User: The target is an anti-sigma factor antagonist from Planctomycetota, with this sequence: MTNKVFRLERDGNVLIVIPQGDASGFRYHDVHQESNTTLQVLDDPSLVHVVVDFTSEQMLGSIIISVVIKVCRKVSGKGGKAVFCNASADMLEVLQTMNLTRMWTHYLSRSEAIAAVRAD
The starting binder, an 86-residue minibinder, is this: NSFDLEDPAMRAFREFIEFILEQRLGIPVDEERLERIERAIRENPDLFENKPSSEEVRKFLRGIVGEDVSDGDEFEKVVKVLERLL

Folding the sequences together gives this model.
Amino acid sequence: MTNKVFRLERDGNVLIVIPQGDASGFRYHDVHQESNTTLQVLDDPSLVHVVVDFTSEQMLGSIIISVVIKVCRKVSGKGGKAVFCNASADMLEVLQTMNLTRMWTHYLSRSEAIAAVRAD
Amino acid sequence: NSFDLEDPAMRAFREFIEFILEQRLGIPVDEERLERIERAIRENPDLFENKPSSEEVRKFLRGIVGEDVSDGDEFEKVVKVLERLL
Repeated sequence: MTNKVFRLERDGNVLIVIPQGDASGFRYHDVHQESNTTLQVLDDPSLVHVVVDFTSEQMLGSIIISVVIKVCRKVSGKGGKAVFCNASADMLEVLQTMNLTRMWTHYLSRSEAIAAVRAD
Repeated sequence: NSFDLEDPAMRAFREFIEFILEQRLGIPVDEERLERIERAIRENPDLFENKPSSEEVRKFLRGIVGEDVSDGDEFEKVVKVLERLL
């Protein structure tokens, strides 16, 4: 499956969500369709946790960040863990300024993030 | 083709703004604040069509927060975040 806004990968019970900066489209019409798809994937009970991997951050916009918040809230509301990883210094400053990293911890690597959500 | 306030993507954007108000600025989101958010979106459609200027972002945010946040470092930090994300 070739999503233009969010790439989804799976590692066991962890969904890895990779926002693509390529959309340049804070107004890209596919955002809400891919948002719905991502949220529906989390209806699968075998997916418990989420890691949002900012490896591909370029021109991430507020609508994309809003979907990230929604995904993280859905996982937290189901009793799972949500975390971030691989944010650039600039993106990490944005996440910190919005206080998102107080709610969802940021790790320097994907492997650390996956280990952290499984550490129970 | 304009920003529909009932659109799921626009609802996600409103939730992002609500998050900033509550979690970053300490402003409770009551019905008055929700109305200000909706009004600011309707009155500033160009924010979502093109990369906005700092002045456009300040106008947008000021319409939402009113006088509850004075001009200064905290207001400008949020303006900078919105500029980065819009």
Where does the binder sit?

Expert: Helices 1 and 5 of the binder lie against the target. The site includes target residues S62, I65, S66, I69 and R73 on one side and D90, V94, T97, M98 and M103 on another, so it is largely greasy with charges at its edges. In the binder's helix 1, F16 and F19 supply most of the greasy contact; in helix 5, V81 and L85 do, while R84 forms a salt bridge with target D90. All structures and all binding effects discussed here are computed predictions; none has been measured.

User: Take K77->Q plus R84->H, both in helix 5. How does this mutant compare with the starting baseline?

Expert: It ranks lower, so the baseline stays. Before the change, K77 only grazes target T97, while R84 pairs with D90. The new side chains are not placed reliably, so their contacts can't be read. A likely reason is charge: glutamine is neutral and histidine mostly so, which would weaken the attraction to D90. The pair doesn't show which mutation matters more.

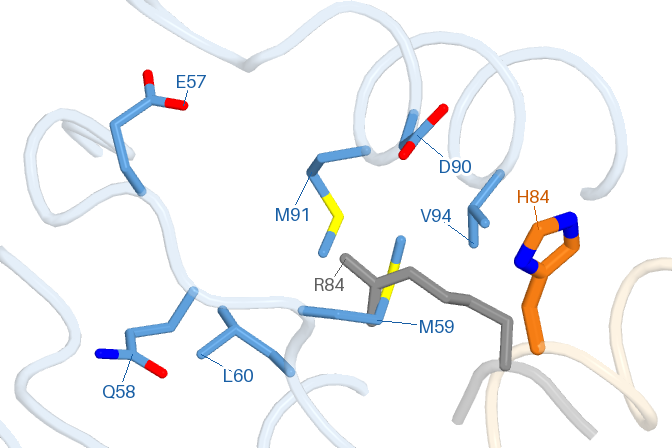
R84->H in close-up, with the old side chain gray, the new one orange and target residues including D90, M91 and V94 blue. Here and below, any dashes link polar atoms that lie close in one sampled model; the text goes by what most predictions agree on, which may be fewer bonds.

User: What about Q23->S in helix 1 together with R84->Q in helix 5?

Expert: This mutant is also predicted to impair binding, and the baseline is kept. Binder Q23 reaches target N99 through its backbone, and R84 has its salt bridge with D90. Again the model gives no dependable view of the replacements. Glutamine is polar but uncharged, so losing the ionic pair with D90 probably contributes, though the serine could share the blame.

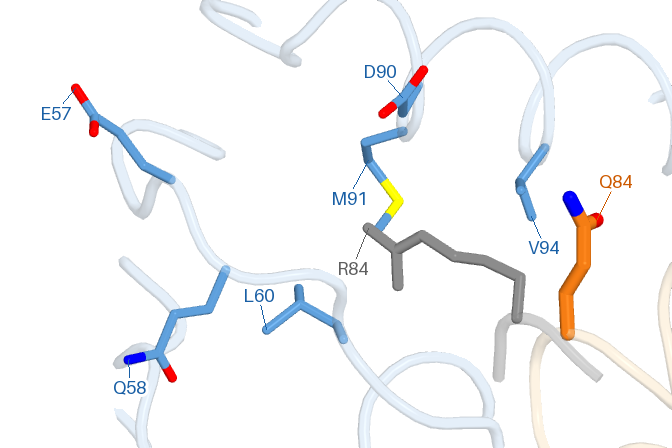
R84->Q in close-up, beside target residues D90, M91 and V94.

User: And L47->A, in helix 3?

Expert: It is predicted to be tolerated, with a ranking about equal to the baseline, which doesn't change. Neither leucine nor alanine holds a lasting contact with the target. Trimming a side chain that isn't part of the interface would be expected to matter little to binding.

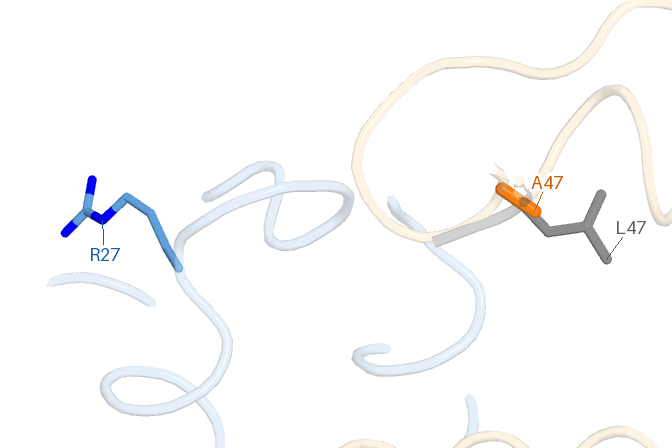
L47->A in close-up, with target residue R27 the only one drawn.

User: Now F16->L in helix 1, plus R84->K in helix 5.

Expert: The modelled interaction is about as strong as before, and the baseline stands. F16 lies against target S62, I65 and M98; L16 keeps S62 and M98 but not I65. Nearby, binder I20 now also meets M98. K84 rests on M59 instead of pairing with D90. One inference is that leucine, still greasy, preserves enough of the contact, while lysine retains the positive charge.

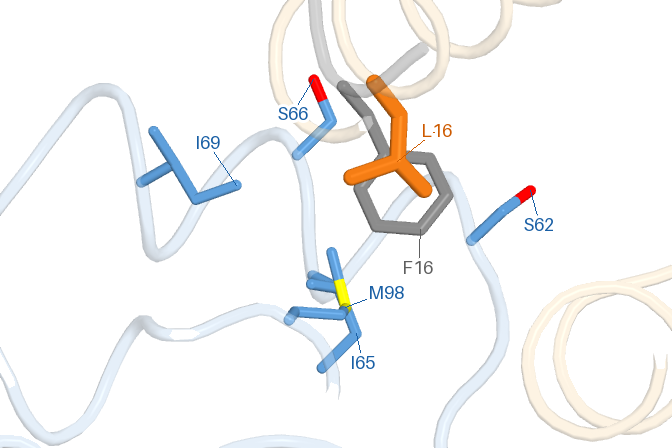
F16->L in close-up, against target residues S62, I65 and M98.

User: A9->Q, also in helix 1, comes alone. What does it do?

Expert: It is predicted to improve binding, and the mutant becomes the new baseline. A9 makes only slight contact with target I63. The side chain of Q9 hydrogen-bonds to the target's backbone at G25 and V31. As this is a single mutation, the gain belongs to it, and the likely reason is that a longer, polar side chain can reach partners that alanine cannot.

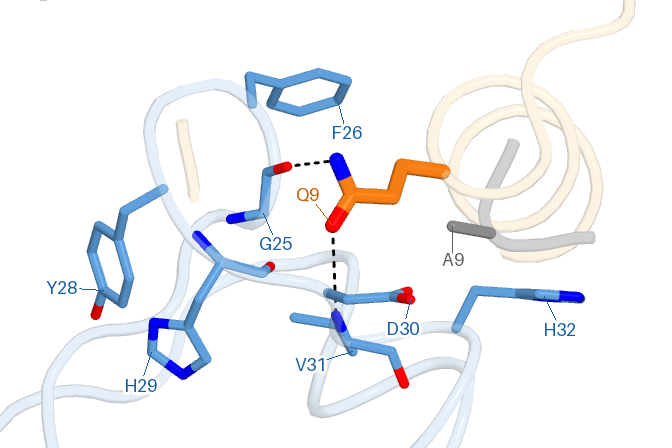
A9->Q in close-up, near target residues G25, Y28 and V31.

User: On top of Q9, try F16->V plus Q23->E, both in helix 1.

Expert: The pair ranks higher and is carried forward as the baseline. F16 touches target S62, I65 and M98; V16 touches S62, I65 and S66, while binder I20 takes up contact with M98. E23 keeps its backbone hydrogen bond to N99 and its contact with M103, and adds a salt bridge with R73. That pairing of opposite charges plausibly helps, but the two mutations aren't separated. There are costs too: P8 loses H32, M10 loses F26, and Q9 loses its hydrogen bond to the backbone of G25.

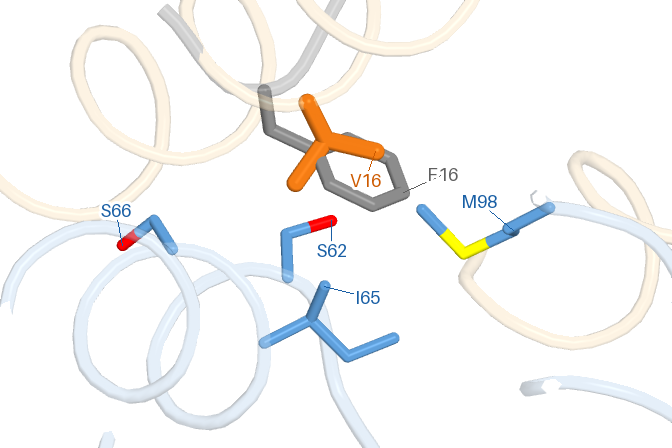
F16->V in close-up, with target residues S62, I65, S66 and M98.

User: Next, F13->L in helix 1 with V81->N in helix 5.

Expert: It is predicted to be severely damaging, so the baseline is unchanged. Residue 13 hardly meets target S62 either way. V81 sits against V94, T97 and M98; N81 hydrogen-bonds to T97 and still touches M98, but gives up V94. Elsewhere, A12 loses S62 and L85 swaps I65 for M98. Putting a polar amide in a greasy patch is a reasonable suspect, and one new hydrogen bond does not rescue the mutant.

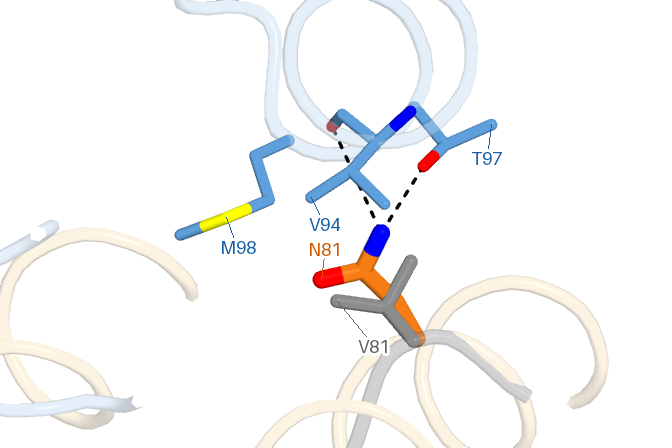
V81->N in close-up, beside target residues V94, T97 and M98.

User: What if V81 becomes isoleucine instead, V81->I, along with R24->G in helix 1?

Expert: This mutant ranks far lower, and the baseline remains. The side chain of R24 hydrogen-bonds to the backbone of target T97, and R24 also bonds to N99. G24 has no side chain to do this and merely brushes N99. I81 stays on T97 and M98 but leaves V94, and E23 loses its salt bridge with R73. The missing arginine side chain is one likely cause; the share due to isoleucine is unknown.

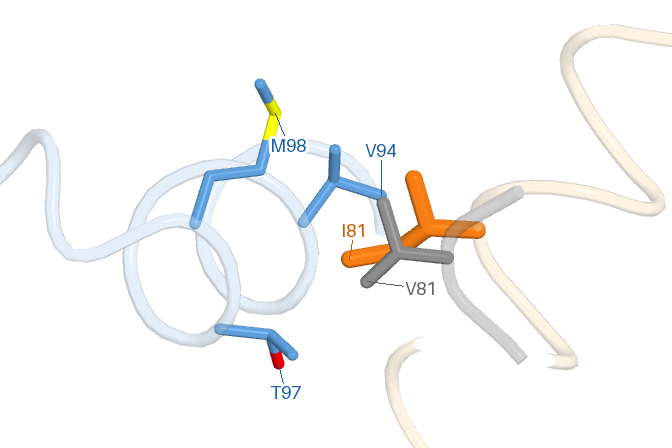
V81->I in close-up, with target residues V94, T97 and M98.

User: Consider V16->I in helix 1 and L85->N in helix 5.

Expert: The modelled interaction gets much weaker, and the baseline holds. V16 lies on target S62, I65 and S66, and L85 on G61 and I65. The mutant's pose is too uncertain to show what replaces those contacts. Asparagine is a poor chemical match for greasy I65, which may explain much of the loss, but the isoleucine can't be cleared.

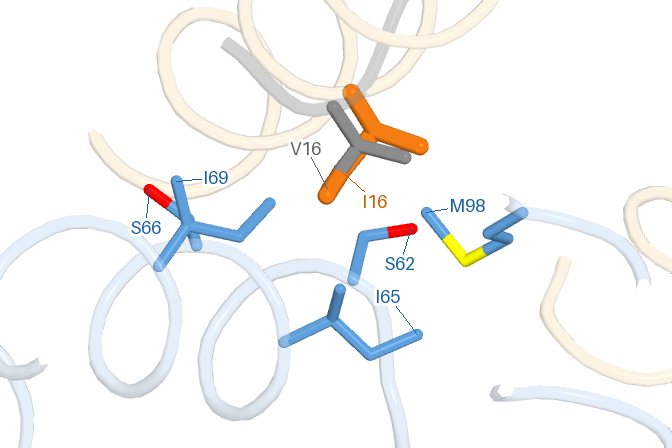
V16->I in close-up, near target residues S62, I65, S66 and M98.

User: V81->F, in helix 5, is a single mutation. Does more greasy surface help?

Expert: No, it is predicted to be strongly damaging, and the baseline doesn't move. F81 keeps V94, T97 and M98 and even adds I65, while E22 gains a salt bridge with R73. In exchange, L85 loses I65. The extra bulk may crowd its neighbor, though the contacts alone don't account for so large a drop. Here the loss is clearly due to position 81.

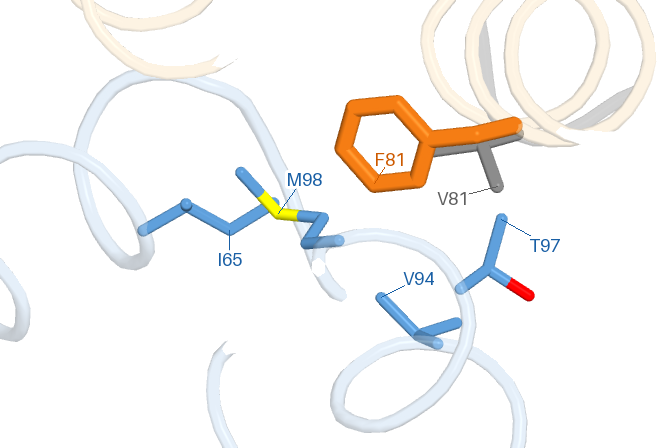
V81->F in close-up, against target residues I65, V94, T97 and M98.

User: How about D30->T, in a loop, plus V78->I in helix 5?

Expert: It is predicted to be advantageous, and this mutant is the new baseline. The contacts don't explain why. Neither D30 nor T30 has a stable target contact, and V78 has none either; I78 just reaches T97. The gain therefore belongs to the pair, without a clear cause at the interface.

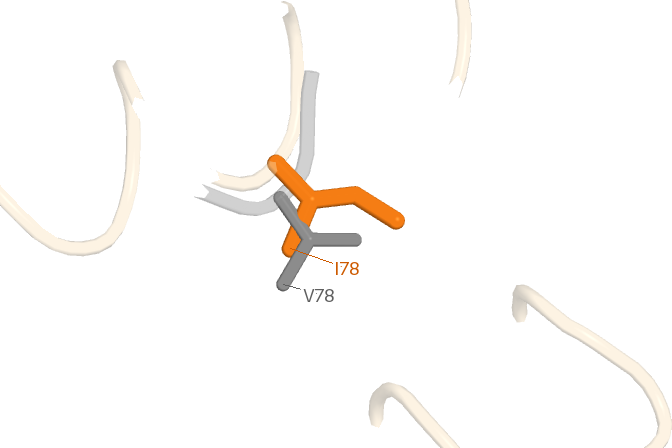
V78->I in close-up, where no target residue is near enough to be drawn.

User: With T30 and I78 in place, what happens with I20->D in helix 1 and L85->I in helix 5?

Expert: The mutant ranks far lower and is not carried forward. I20 rests on target M98, which D20 scarcely meets. L85 touches G61 and I65, and I85 keeps only I65. E23 also loses its backbone hydrogen bond to N99, and V81 loses V94, while V16 gains S66. A negative charge facing greasy M98 is a likely problem; what L85->I adds to it is unresolved.

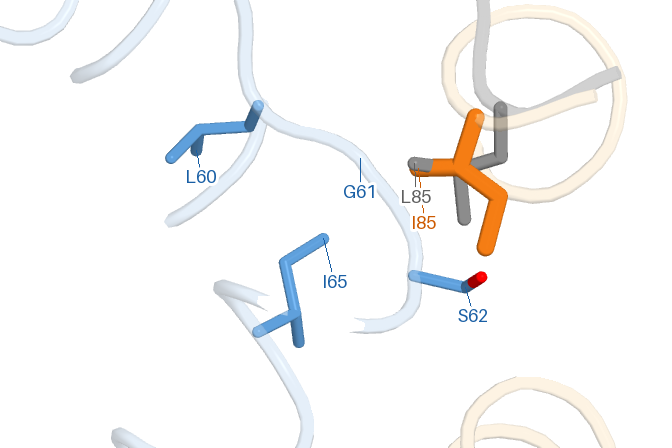
L85->I in close-up, with target residues L60, G61, S62 and I65.

User: Try tryptophan twice in helix 1: P8->W plus V16->W.

Expert: This is predicted to impair binding badly, so the baseline stays. P8 sits on target Y28, and V16 on S62, I65 and M98. The model can't settle on a trustworthy arrangement for the mutant. Tryptophan is far larger than either original residue, so poor fit is a fair guess, but nothing shows which position suffers more.

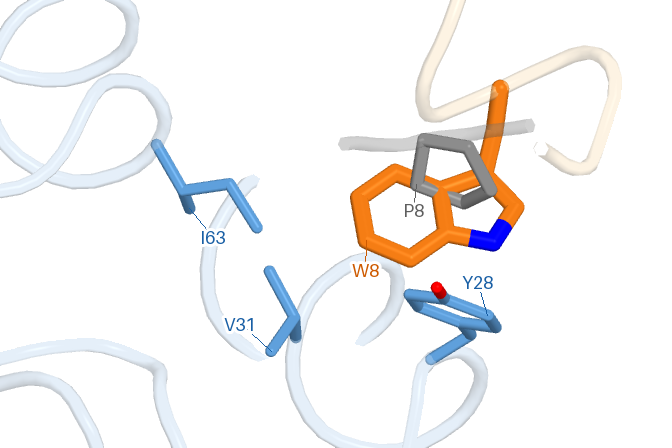
P8->W laid onto the earlier design's pose, near target residues Y28, V31 and I63.

User: A milder change at the same place, P8->T, comes with K80->E in helix 5.

Expert: It is predicted to be tolerated, ranking level with the baseline, which is retained. T8 shifts from Y28 to I63, and binder L5 picks up Y28, which may compensate. K80 has no lasting target contact, while E80 ends up near target E93, a like charge that would be expected to repel. Even so, the pair shows no clear net effect.

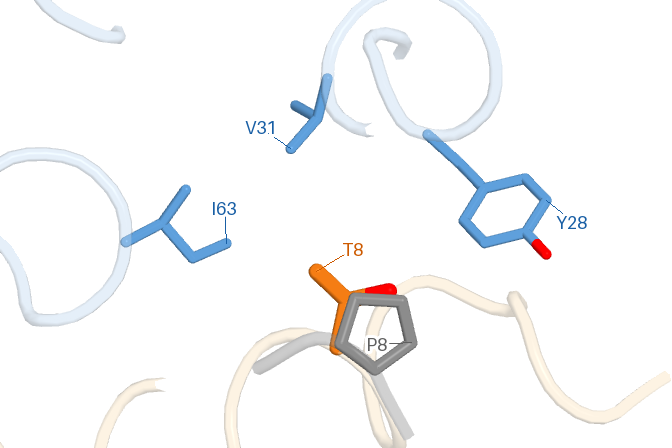
P8->T in close-up, beside target residues Y28, V31 and I63.

User: And R84->K in helix 5, this time alone?

Expert: The ranking is essentially the same, and the baseline is kept. In this baseline R84 lies against target D90 and V94; K84 instead forms a salt bridge with E93. Both side chains are positive and this edge of the target is acidic, so one charged partner can plausibly stand in for another.

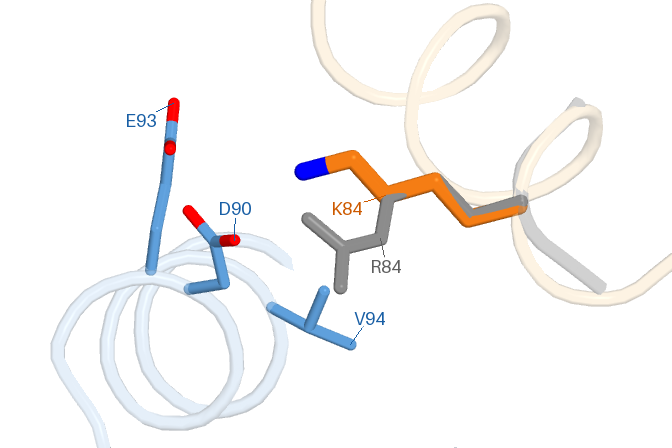
R84->K in close-up, with target residues D90, E93 and V94.

User: Now A12->E plus E15->D, both in helix 1.

Expert: The pair is predicted to be highly damaging, and the baseline remains. A12 touches target S62 and I63, while E15 hydrogen-bonds to S66 and has a salt bridge with K70. E12 gains its own hydrogen bond to S66 and salt bridge with K70, and D15 keeps only K70. Meanwhile V16 trades M98 for S66, and L85 loses I65. The new polar contacts don't make up for this; a bulky, charged residue in place of small alanine may disturb the greasy contacts nearby.

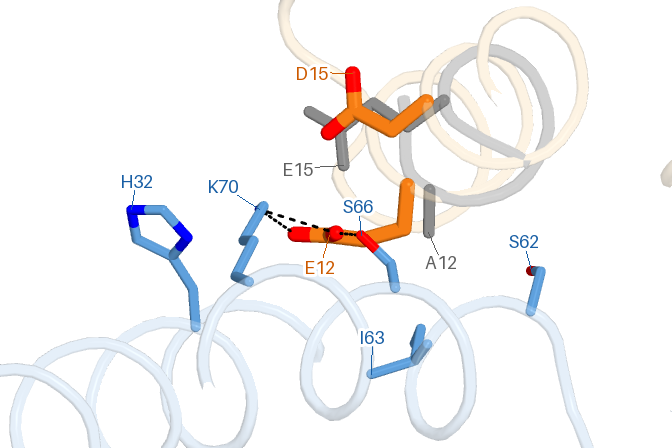
A12->E and E15->D in close-up, around target residues S62, I63, S66 and K70.

User: What about D7->P, in a loop, with R84->I in helix 5?

Expert: It ranks lower, and the baseline is unchanged. Residue 7 only skims target Y28 before and after, though neighboring E6 gains a backbone hydrogen bond to Y28. I84 keeps V94 but loses D90, and L85 loses I65. Isoleucine can't offer the positive charge that suits D90, a probable part of the loss, with proline's share unknown.

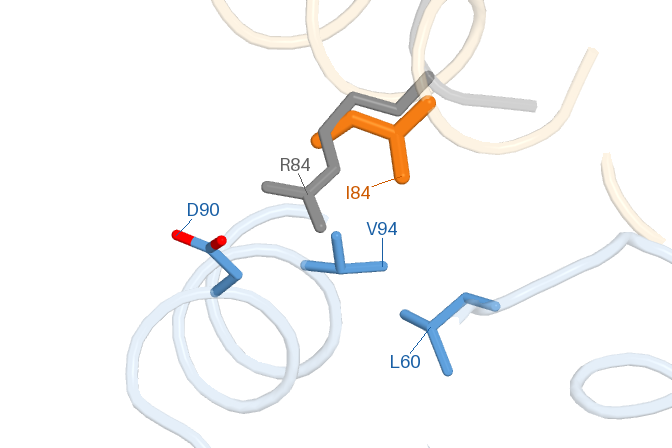
R84->I in close-up, near target residues L60, D90 and V94.

User: Which design is the overall best, then?

Expert: It is the baseline carrying A9->Q, F16->V, Q23->E, D30->T and V78->I, predicted to bind far better than the start. Its sequence is: NSFDLEDPQMRAFREVIEFILEERLGIPVTEERLERIERAIRENPDLFENKPSSEEVRKFLRGIVGEDVSDGDEFEKIVKVLERLL

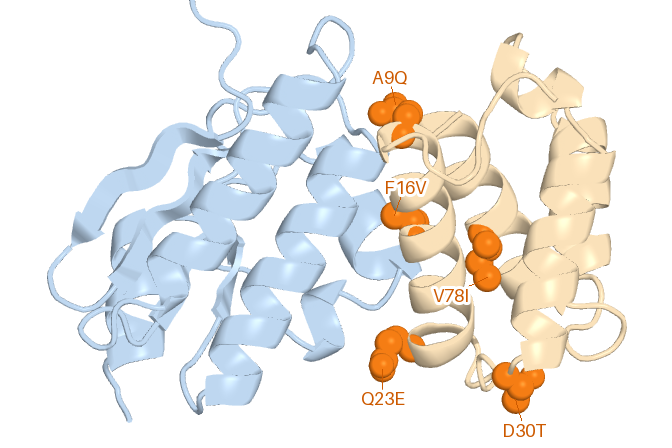
The whole final complex, with the target pale blue, the binder pale orange and the side chains that differ from the start shown as orange spheres.

User: What does this target want from a binder?

Expert: The predictions favor a greasy core on two helices, ringed by well-placed polar and charged groups.

In helix 5, keep V81 against V94, T97 and M98: asparagine, isoleucine and phenylalanine all accompany large losses, though only phenylalanine was isolated. Keep L85 on G61 and I65, since asparagine and isoleucine both appear in much weaker mutants, each with a second mutation. Position 84 favors a positive charge near D90 and E93. Lysine matches arginine, while histidine, glutamine and isoleucine rank lower, always in pairs.

In helix 1, position 16 favors a modest greasy residue. Valine is in an improved pair and leucine in a neutral one, while isoleucine and tryptophan occur in poor pairs that leave their own effects open. I20 should probably stay greasy against M98. F19 spans I69, R73, M98, L100, M103 and W104, and is untested but looks central. Q9 is the clearest single gain. E23 suits R73, and R24 suits T97 and N99, though neither was tested alone. A small A12 and a long E15 near S66 and K70 also look worth keeping.

Avoid polar or negative groups facing M98 and I65, and extra bulk at position 81. Be wary of tryptophan at 8 or 16. Finally, don't judge a mutation by new contacts alone: F81 and E12 both gain some in mutants that rank far lower.